# Fitting a nanobody to a YokE-like PH domain

A phenylalanine on a loop is the landmark of this site on the YokE-like PH domain-containing protein from Microbispora. Around it lie a second short loop and strands bearing aromatic and basic side chains. All structures and changes in binding described here are computed predictions, and none is confirmed by measurement.

Target sequence: MPLPSTVRERCRPFLDPDEVLHYLFPAYTQGANFIFAVTDRTITILHCGAFNRDRPKGVYARLPRATRIGPVNTNLDPVFRCNGMGYRVDDQYVSTILAADAEIAGAPVLPPDPEWET

Starting nanobody: EVQLVESGGGLVQAGESLRLSCAASGSSLSFEYMGWYRQPPGKQREGVAAIMPFGGIDYAESVKGRFAISKANAKNTVYLQMNSLRPEDTAVYYCKVTINFVDYWGQGTQVTVSS

Folding the sequences together gives this model.
């Protein structure tokens, strides 16, 4: 399911006031929930704890925007490794990760706001 | 194969304490997640406390300050210390661990708190 606008609002306090949020997607490790916030300047990984997928509690990592998120392995449930940790992501966000990485290489930019209405 | 056995449940009076244990056996080389869940009578299973992969600890709001999760790595055991118990804490308590994106659950242990 796409992340609601309320989730975007809960993420904003963890970003610099003038950062432009381009992509937002949930990911999880073995039992913990995260939100990846891809901005014009950073990839900010927010942790949500064990029991909520949509309420960030703090910044787990803040990476330079040029950091590659993928590749995403889709042989089974989609997984990727980033910043030394493996993450699972829902199928609907694989294209979001590809779009974010394509912007690093100068490929055509996908829309910055992912699928809220689906 | 990982097997989990919960223990320490029982009947207690409101305000008393209980300590639950969850012993893991098998090839438990690296638990990345350990947590406690509970299912109150007639309700959905809900999260209680967890030790997350990066070492952080998370609690449900309803138990924060009263319950404490801990682990003993040498024993492959996770504990839930439950203090100041209330009748609404009555539930079957389950432990869960996650290894390589696979969840393993215990059989559950009954906790009943009488007023």
């Amino acid at each position: 399911m796409p992340l609601p606008s309320t989730v975007r609002e809960r993420c904003r306090p963890f970003l610099d006031p003038d950062e432009v949020l381009h992509y937002l997607f949930p990911a999880y490790t073995q039992g913990a929930n995260f939100i990846f916030a891809v901005t014009d300047r950073t990839i900010t990984i927010l942790h949500c704890g064990a029991f909520n997928r949509d309420r960030p509690k703090g910044v787990y990592a803040r990476l330079p925007r040029a950091t590659r998120i993928g590749p995403v392995n889709t042989n089974l449930d989609p997984v990727f490794r980033c910043n030394g940790m493996g993450y699972r992501v829902d199928d609907q966000y694989v294209s979001t990760i590809l779009a974010a990485d394509a912007e690093i290489a100068g490929a055509p930019v996908l829309p910055p706001d992912p699928e809220w209405e689906t | 194969e990982v097997q989990l056995v919960e223990s320490g449940g029982g009947l207690v009076q409101a305000g008393e304490s209980l300590r639950l244990s969850c012993a893991a056996s098998g090839s438990s080389l690296s638990f990345e997640y350990m947590g406690w869940y509970r299912q109150p009578p007639g309700k959905q299973r809900e999260g209680v406390a967890a030790i997350m992969p990066f070492g952080g600890i998370d609690y449900a709001e309803s138990v924060k300050g009263r319950f404490a999760i801990s682990k003993a790595n040498a024993k492959n055991t996770v504990y839930l210390q439950m203090n100041s118990l209330r009748p609404e804490d009555t539930a079957v308590y389950y432990c869960k661990v996650t290894i390589n994106f696979v969840d393993y659950w215990g059989q559950g242990t009954q906790v009943t708190v009488s007023s």

Numbering runs sequentially along each chain rather than following an antibody scheme. Every mutation is in the binder, and each variant is built on and compared with the current lead, the best design so far.

The landmark, target Phe51, initially rests against the binder's Tyr37, Ala50 and Asp58. The binder's Tyr33 and Thr98 meet target Gln30, its Phe54 reaches target Phe34, His47 and Tyr60, and its Phe101 lies against target Tyr87 and Arg88.

## CDR2 and the two target loops

The first variant changes Pro53 to Thr and scores level with the starting design. This CDR2 proline only grazes target Thr29, Gln30 and Ala32, whereas threonine settles against Gln30. Binder Thr98 loses its own hold on Gln30, so contacts seem merely to be redistributed. Proline stays.

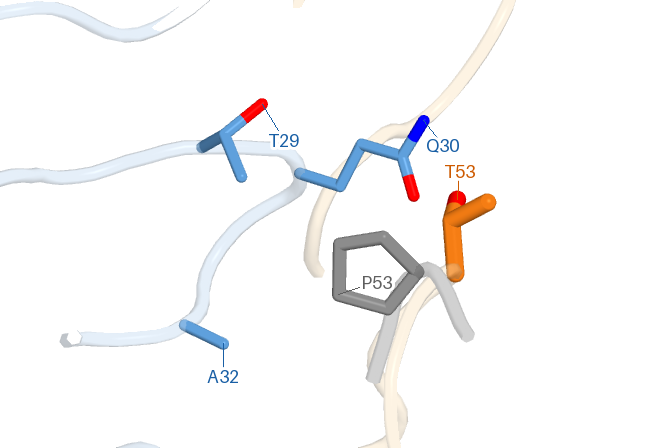
Pro53 to Thr near target Thr29, Gln30 and Ala32, with the old side chain gray, the new one orange and target residues blue. Only one of the repeated predictions is pictured each time, with dashes for its possible hydrogen bonds; a bond that most other predictions lack is treated as absent in the text.

Met52 to Ala with Asp58 to Tyr underperforms in silico. In the current lead, Met52 covers target Ala32, Gly49 and Ala50, while Asp58 hydrogen-bonds to the backbone of target Ala50 and forms a salt bridge with target Lys57. The variant cannot be placed reliably, so lost packing and lost charge are both only suspects.

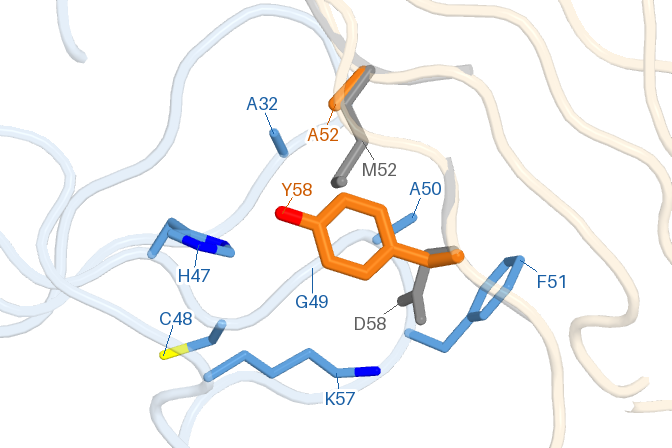
Met52 to Ala and Asp58 to Tyr, laid onto the earlier pose near target Ala32, Gly49, Ala50, Phe51 and Lys57.

Met52 to Leu, on its own, makes no clear difference to the score. Leucine keeps target Gly49 and Ala50 but no longer reaches Ala32. Another sizeable hydrophobic side chain apparently serves over these small residues, though Met52 is retained.

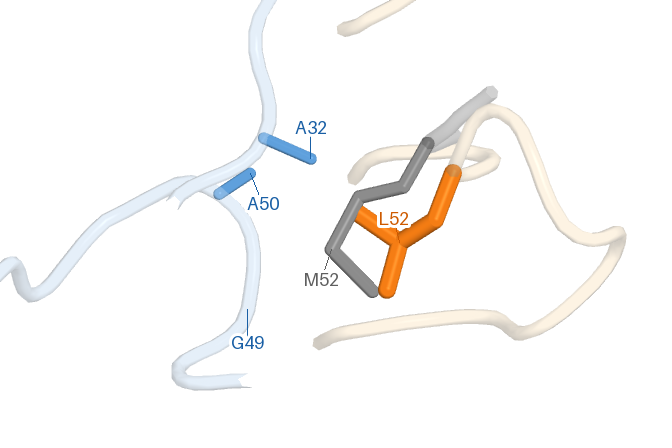
Met52 to Leu beside target Ala32, Gly49 and Ala50.

The calculation disfavors Ala50 to Trp combined with Phe101 to Ala. Tryptophan may crowd target Phe51, which the binder's small Ala50 accommodates, and alanine in CDR3 removes the ring that meets target Tyr87 and Arg88. With no dependable pose, neither explanation can be checked.

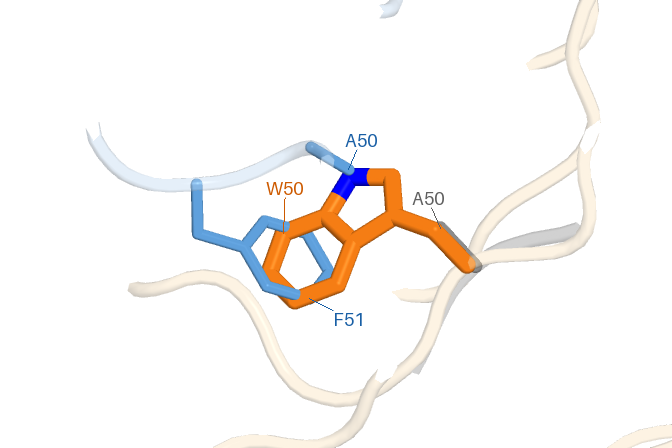
Ala50 to Trp, laid onto the earlier pose beside target Ala50 and Phe51.

Tyr33 to Asp plus Asp58 to Ser is inferior by the score. Tyr33, in CDR1, spans target Gln30, Gly31 and Ala50, an uncharged surface that offers aspartate no obvious partner. Serine cannot form the salt bridge to target Lys57. The pose is again uncertain, leaving these as inferences.

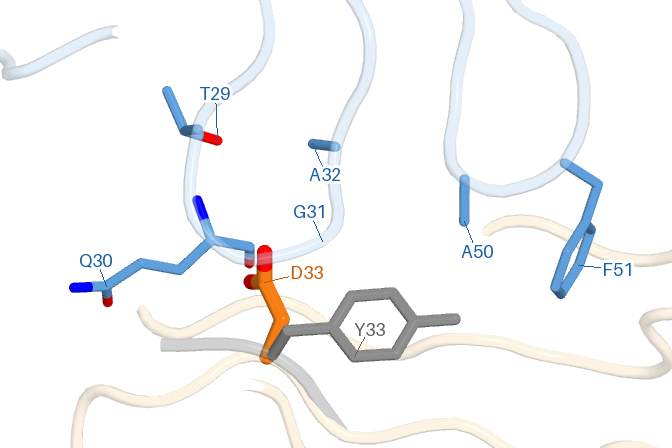
Tyr33 to Asp, laid onto the earlier pose near target Gln30, Gly31 and Ala50.

A variant carrying Asp58 to Gln and Ile99 to Gly scores below the current lead. Glutamine lacks the charge that pairs with target Lys57. Ile99 has no lasting target contact, but glycine could loosen CDR3. No trustworthy pose emerges, and the starting design remains the current lead.

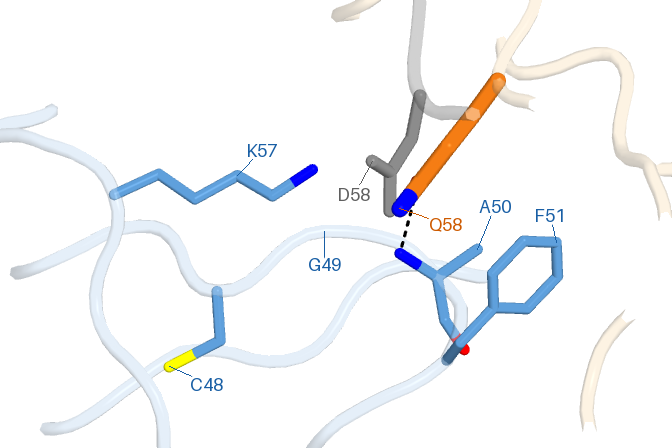
Asp58 to Gln near target Gly49, Ala50, Phe51 and Lys57.

## The patch around target Phe34 and Tyr60

Phe54 to Val together with Gly55 to Ile outperforms the starting design in silico. Valine keeps target Phe34 and Tyr60, gives up His47 and adds Met85. Where glycine made no sustained contact, isoleucine nestles among target Ala32, Phe34, His47, Gly49 and Tyr60.

Two branched side chains plausibly cover this largely hydrophobic patch more fully than a single ring, although their contributions cannot be separated. Both mutations enter the current lead.

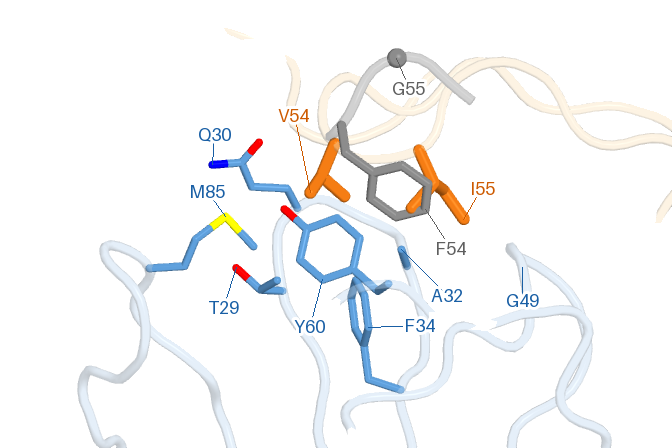
Phe54 to Val and Gly55 to Ile among target Ala32, Phe34, Gly49, Tyr60 and Met85.

## CDR1, CDR3 and the Gln30 loop

Glu32 to Gln is predicted to stabilize the complex and is carried forward. In the preceding design this CDR1 glutamate leans on target Gln30; glutamine makes no persistent contact, and binder Tyr33 meets Gln30 instead. Binder residues 52, 54 and 55 shed some packing, so the contacts do not explain the gain.

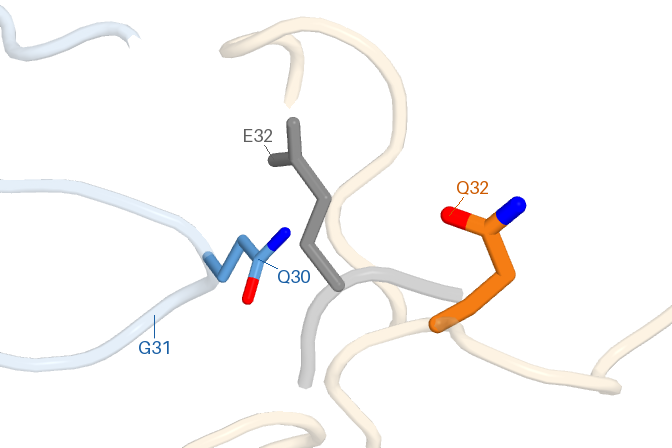
Glu32 to Gln near target Gln30 and Gly31.

The calculation favors Tyr33 to Met paired with Thr98 to Glu. Methionine keeps target Gln30 and Gly31 while releasing Ala50. Thr98 has by now no stable contact, but the longer glutamate lies along target Tyr28 and hydrogen-bonds to it. That bond is an attractive explanation, though the mutations are not tested apart. Both join the current lead.

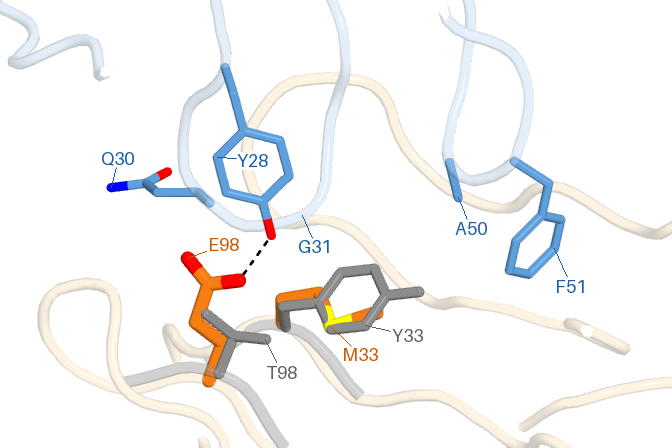
Tyr33 to Met and Thr98 to Glu near target Tyr28, Gln30, Gly31 and Ala50.

## Polar contacts and their neighbors

Asp58 to Glu with Glu98 to Leu is predicted to destabilize the complex. Glu58 preserves the bonds to target Lys57 and the Ala50 backbone, and adds contact with Gly49 and Phe51. Leucine touches target Tyr28 and Gln30 but cannot hydrogen-bond through its side chain. Losing the Tyr28 bond may be the cost, although the longer acid at position 58 could also fit less comfortably.

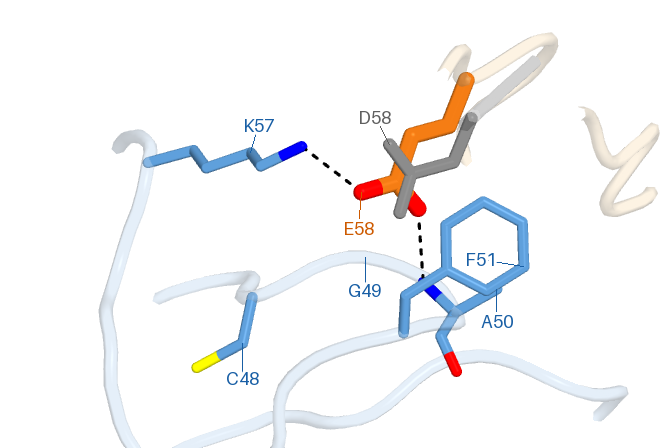
Asp58 to Glu beside target Gly49, Ala50, Phe51 and Lys57.

Val54 to Leu and Tyr59 to Arg together score about the same as the current lead, and are not adopted. Leucine adds target Phe34 to valine's present partners, Gln30, Tyr60 and Met85. Both tyrosine and arginine at binder position 59 only brush target Phe51, which suggests a peripheral role.

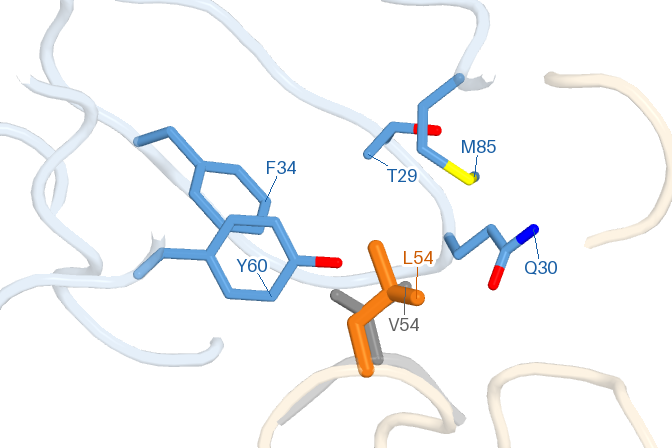
Val54 to Leu among target Gln30, Phe34, Tyr60 and Met85.

Met33 to Trp, also combined with Tyr59 to Arg, scores far below the current lead. Tryptophan meets the same target Gln30 and Gly31 as methionine, while Arg59 drifts out of contact. Binder Phe101, which has come to rest on target Tyr28, loses that partner. Since Arg59 also appears in the preceding neutral variant, suspicion falls on tryptophan, whose double ring may disturb the neighboring CDR3.

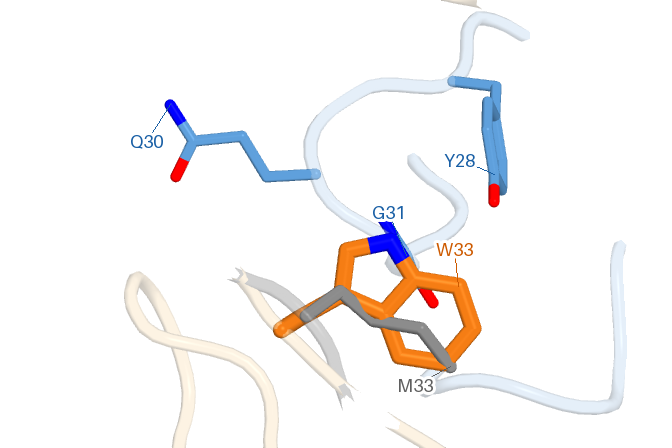
Met33 to Trp near target Tyr28, Gln30 and Gly31.

## Around target Gln30 and Ala32

Gln32 to Asp with Pro53 to Val is superior by the score and becomes the current lead. Aspartate contacts target Gln30, as glutamine did not, while valine only skims Gln30 where proline now sits against it. Binder Met33 also lets go of Gln30, and Val54 of target Tyr60. These exchanges give no clear reason for the improvement.

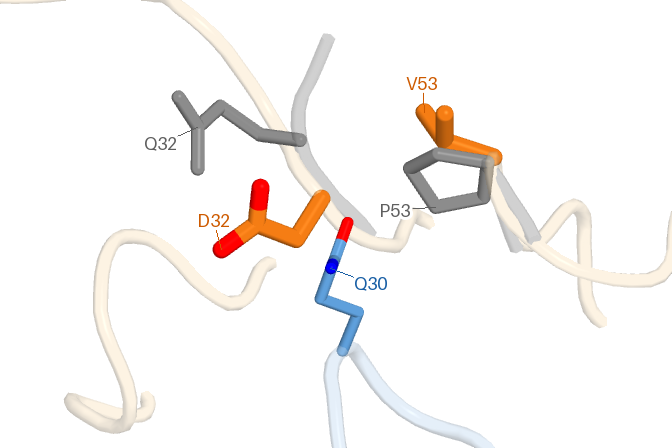
Gln32 to Asp and Pro53 to Val around target Gln30.

Ile55 to Leu is neither favored nor disfavored by the calculation. Leucine retains target Ala32, Phe34, His47 and Tyr60, missing only Gly49. Hydrophobic bulk seems to matter more here than the exact branching, and isoleucine stays.

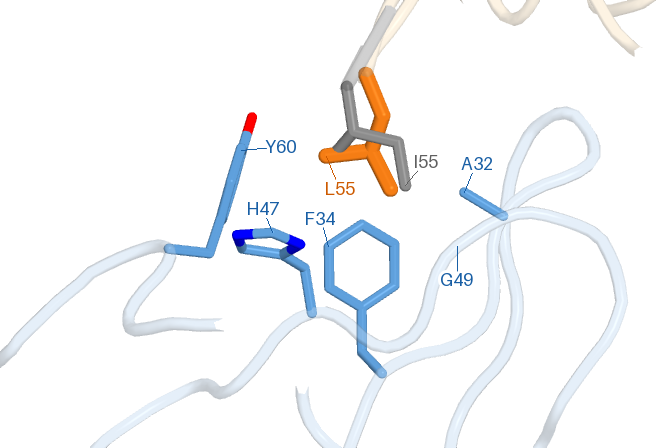
Ile55 to Leu among target Ala32, Phe34, His47, Gly49 and Tyr60.

## The flanks at target Arg88 and Lys57

Tyr59 to Asn plus Phe101 to Ile underperforms the current lead in silico. Position 59 trades a faint touch on target Phe51 for one on Lys57. Phe101 lies against target Tyr28, Thr29 and Arg88, but isoleucine hardly reaches even Arg88. A flat aromatic ring suits tyrosine and arginine neighbors, so its removal is the likelier cause.

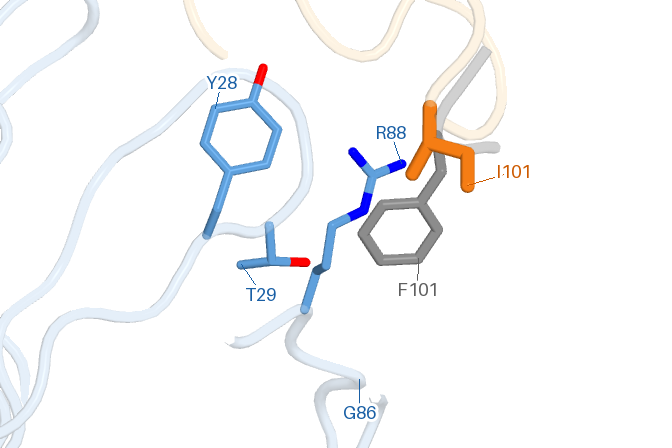
Phe101 to Ile near target Tyr28, Thr29 and Arg88.

Asp58 to Asn with Phe101 to Thr is predicted to destabilize the complex severely. Asparagine keeps the hydrogen bond to the target Ala50 backbone and touches Phe51, but forfeits the salt bridge to Lys57. Threonine loses target Tyr28 and Thr29 and retains only a glancing contact with Arg88. Weakening both flanks at once may explain the size of the drop.

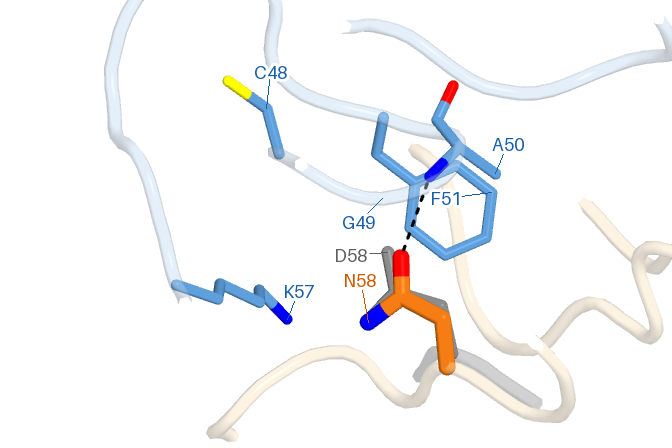
Asp58 to Asn beside target Ala50, Phe51 and Lys57.

## The interface as a whole

The best design overall is the lead established by Gln32 to Asp and Pro53 to Val. Relative to the start, it carries Asp32, Met33, Val53, Val54, Ile55 and Glu98. It scores far above the starting design, and its interface is modelled with confidence.

Final nanobody: EVQLVESGGGLVQAGESLRLSCAASGSSLSFDMMGWYRQPPGKQREGVAAIMVVIGIDYAESVKGRFAISKANAKNTVYLQMNSLRPEDTAVYYCKVEINFVDYWGQGTQVTVSS

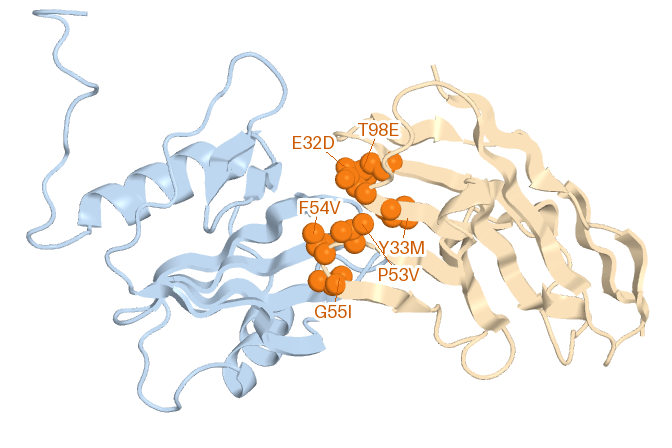
The final complex, with the target pale blue, the binder pale orange and side chains that differ from the start as orange spheres.

The predictions favor hydrophobic coverage from CDR2: methionine or leucine at binder position 52 over target Gly49 and Ala50, and branched aliphatic side chains at 54 and 55 around target Phe34, His47 and Tyr60. Target Phe51 is accommodated by binder Tyr37 and a small Ala50. Binder Asp32 and Met33 line the target's Gln30 loop, though why the predictions favor that arrangement is less clear.

Around this center, the calculations favor binder Asp58 for target Lys57 and the Ala50 backbone, Glu98 for a hydrogen bond to target Tyr28, and an aromatic Phe101 against target Tyr28, Thr29 and Arg88. The changes to avoid are replacing either of those two acids, shrinking binder residue 101, cutting 52 down to alanine, and placing tryptophan at 33 or 50 or aspartate at 33. Each of those warnings comes from paired mutations, so the blame on any single position remains an inference.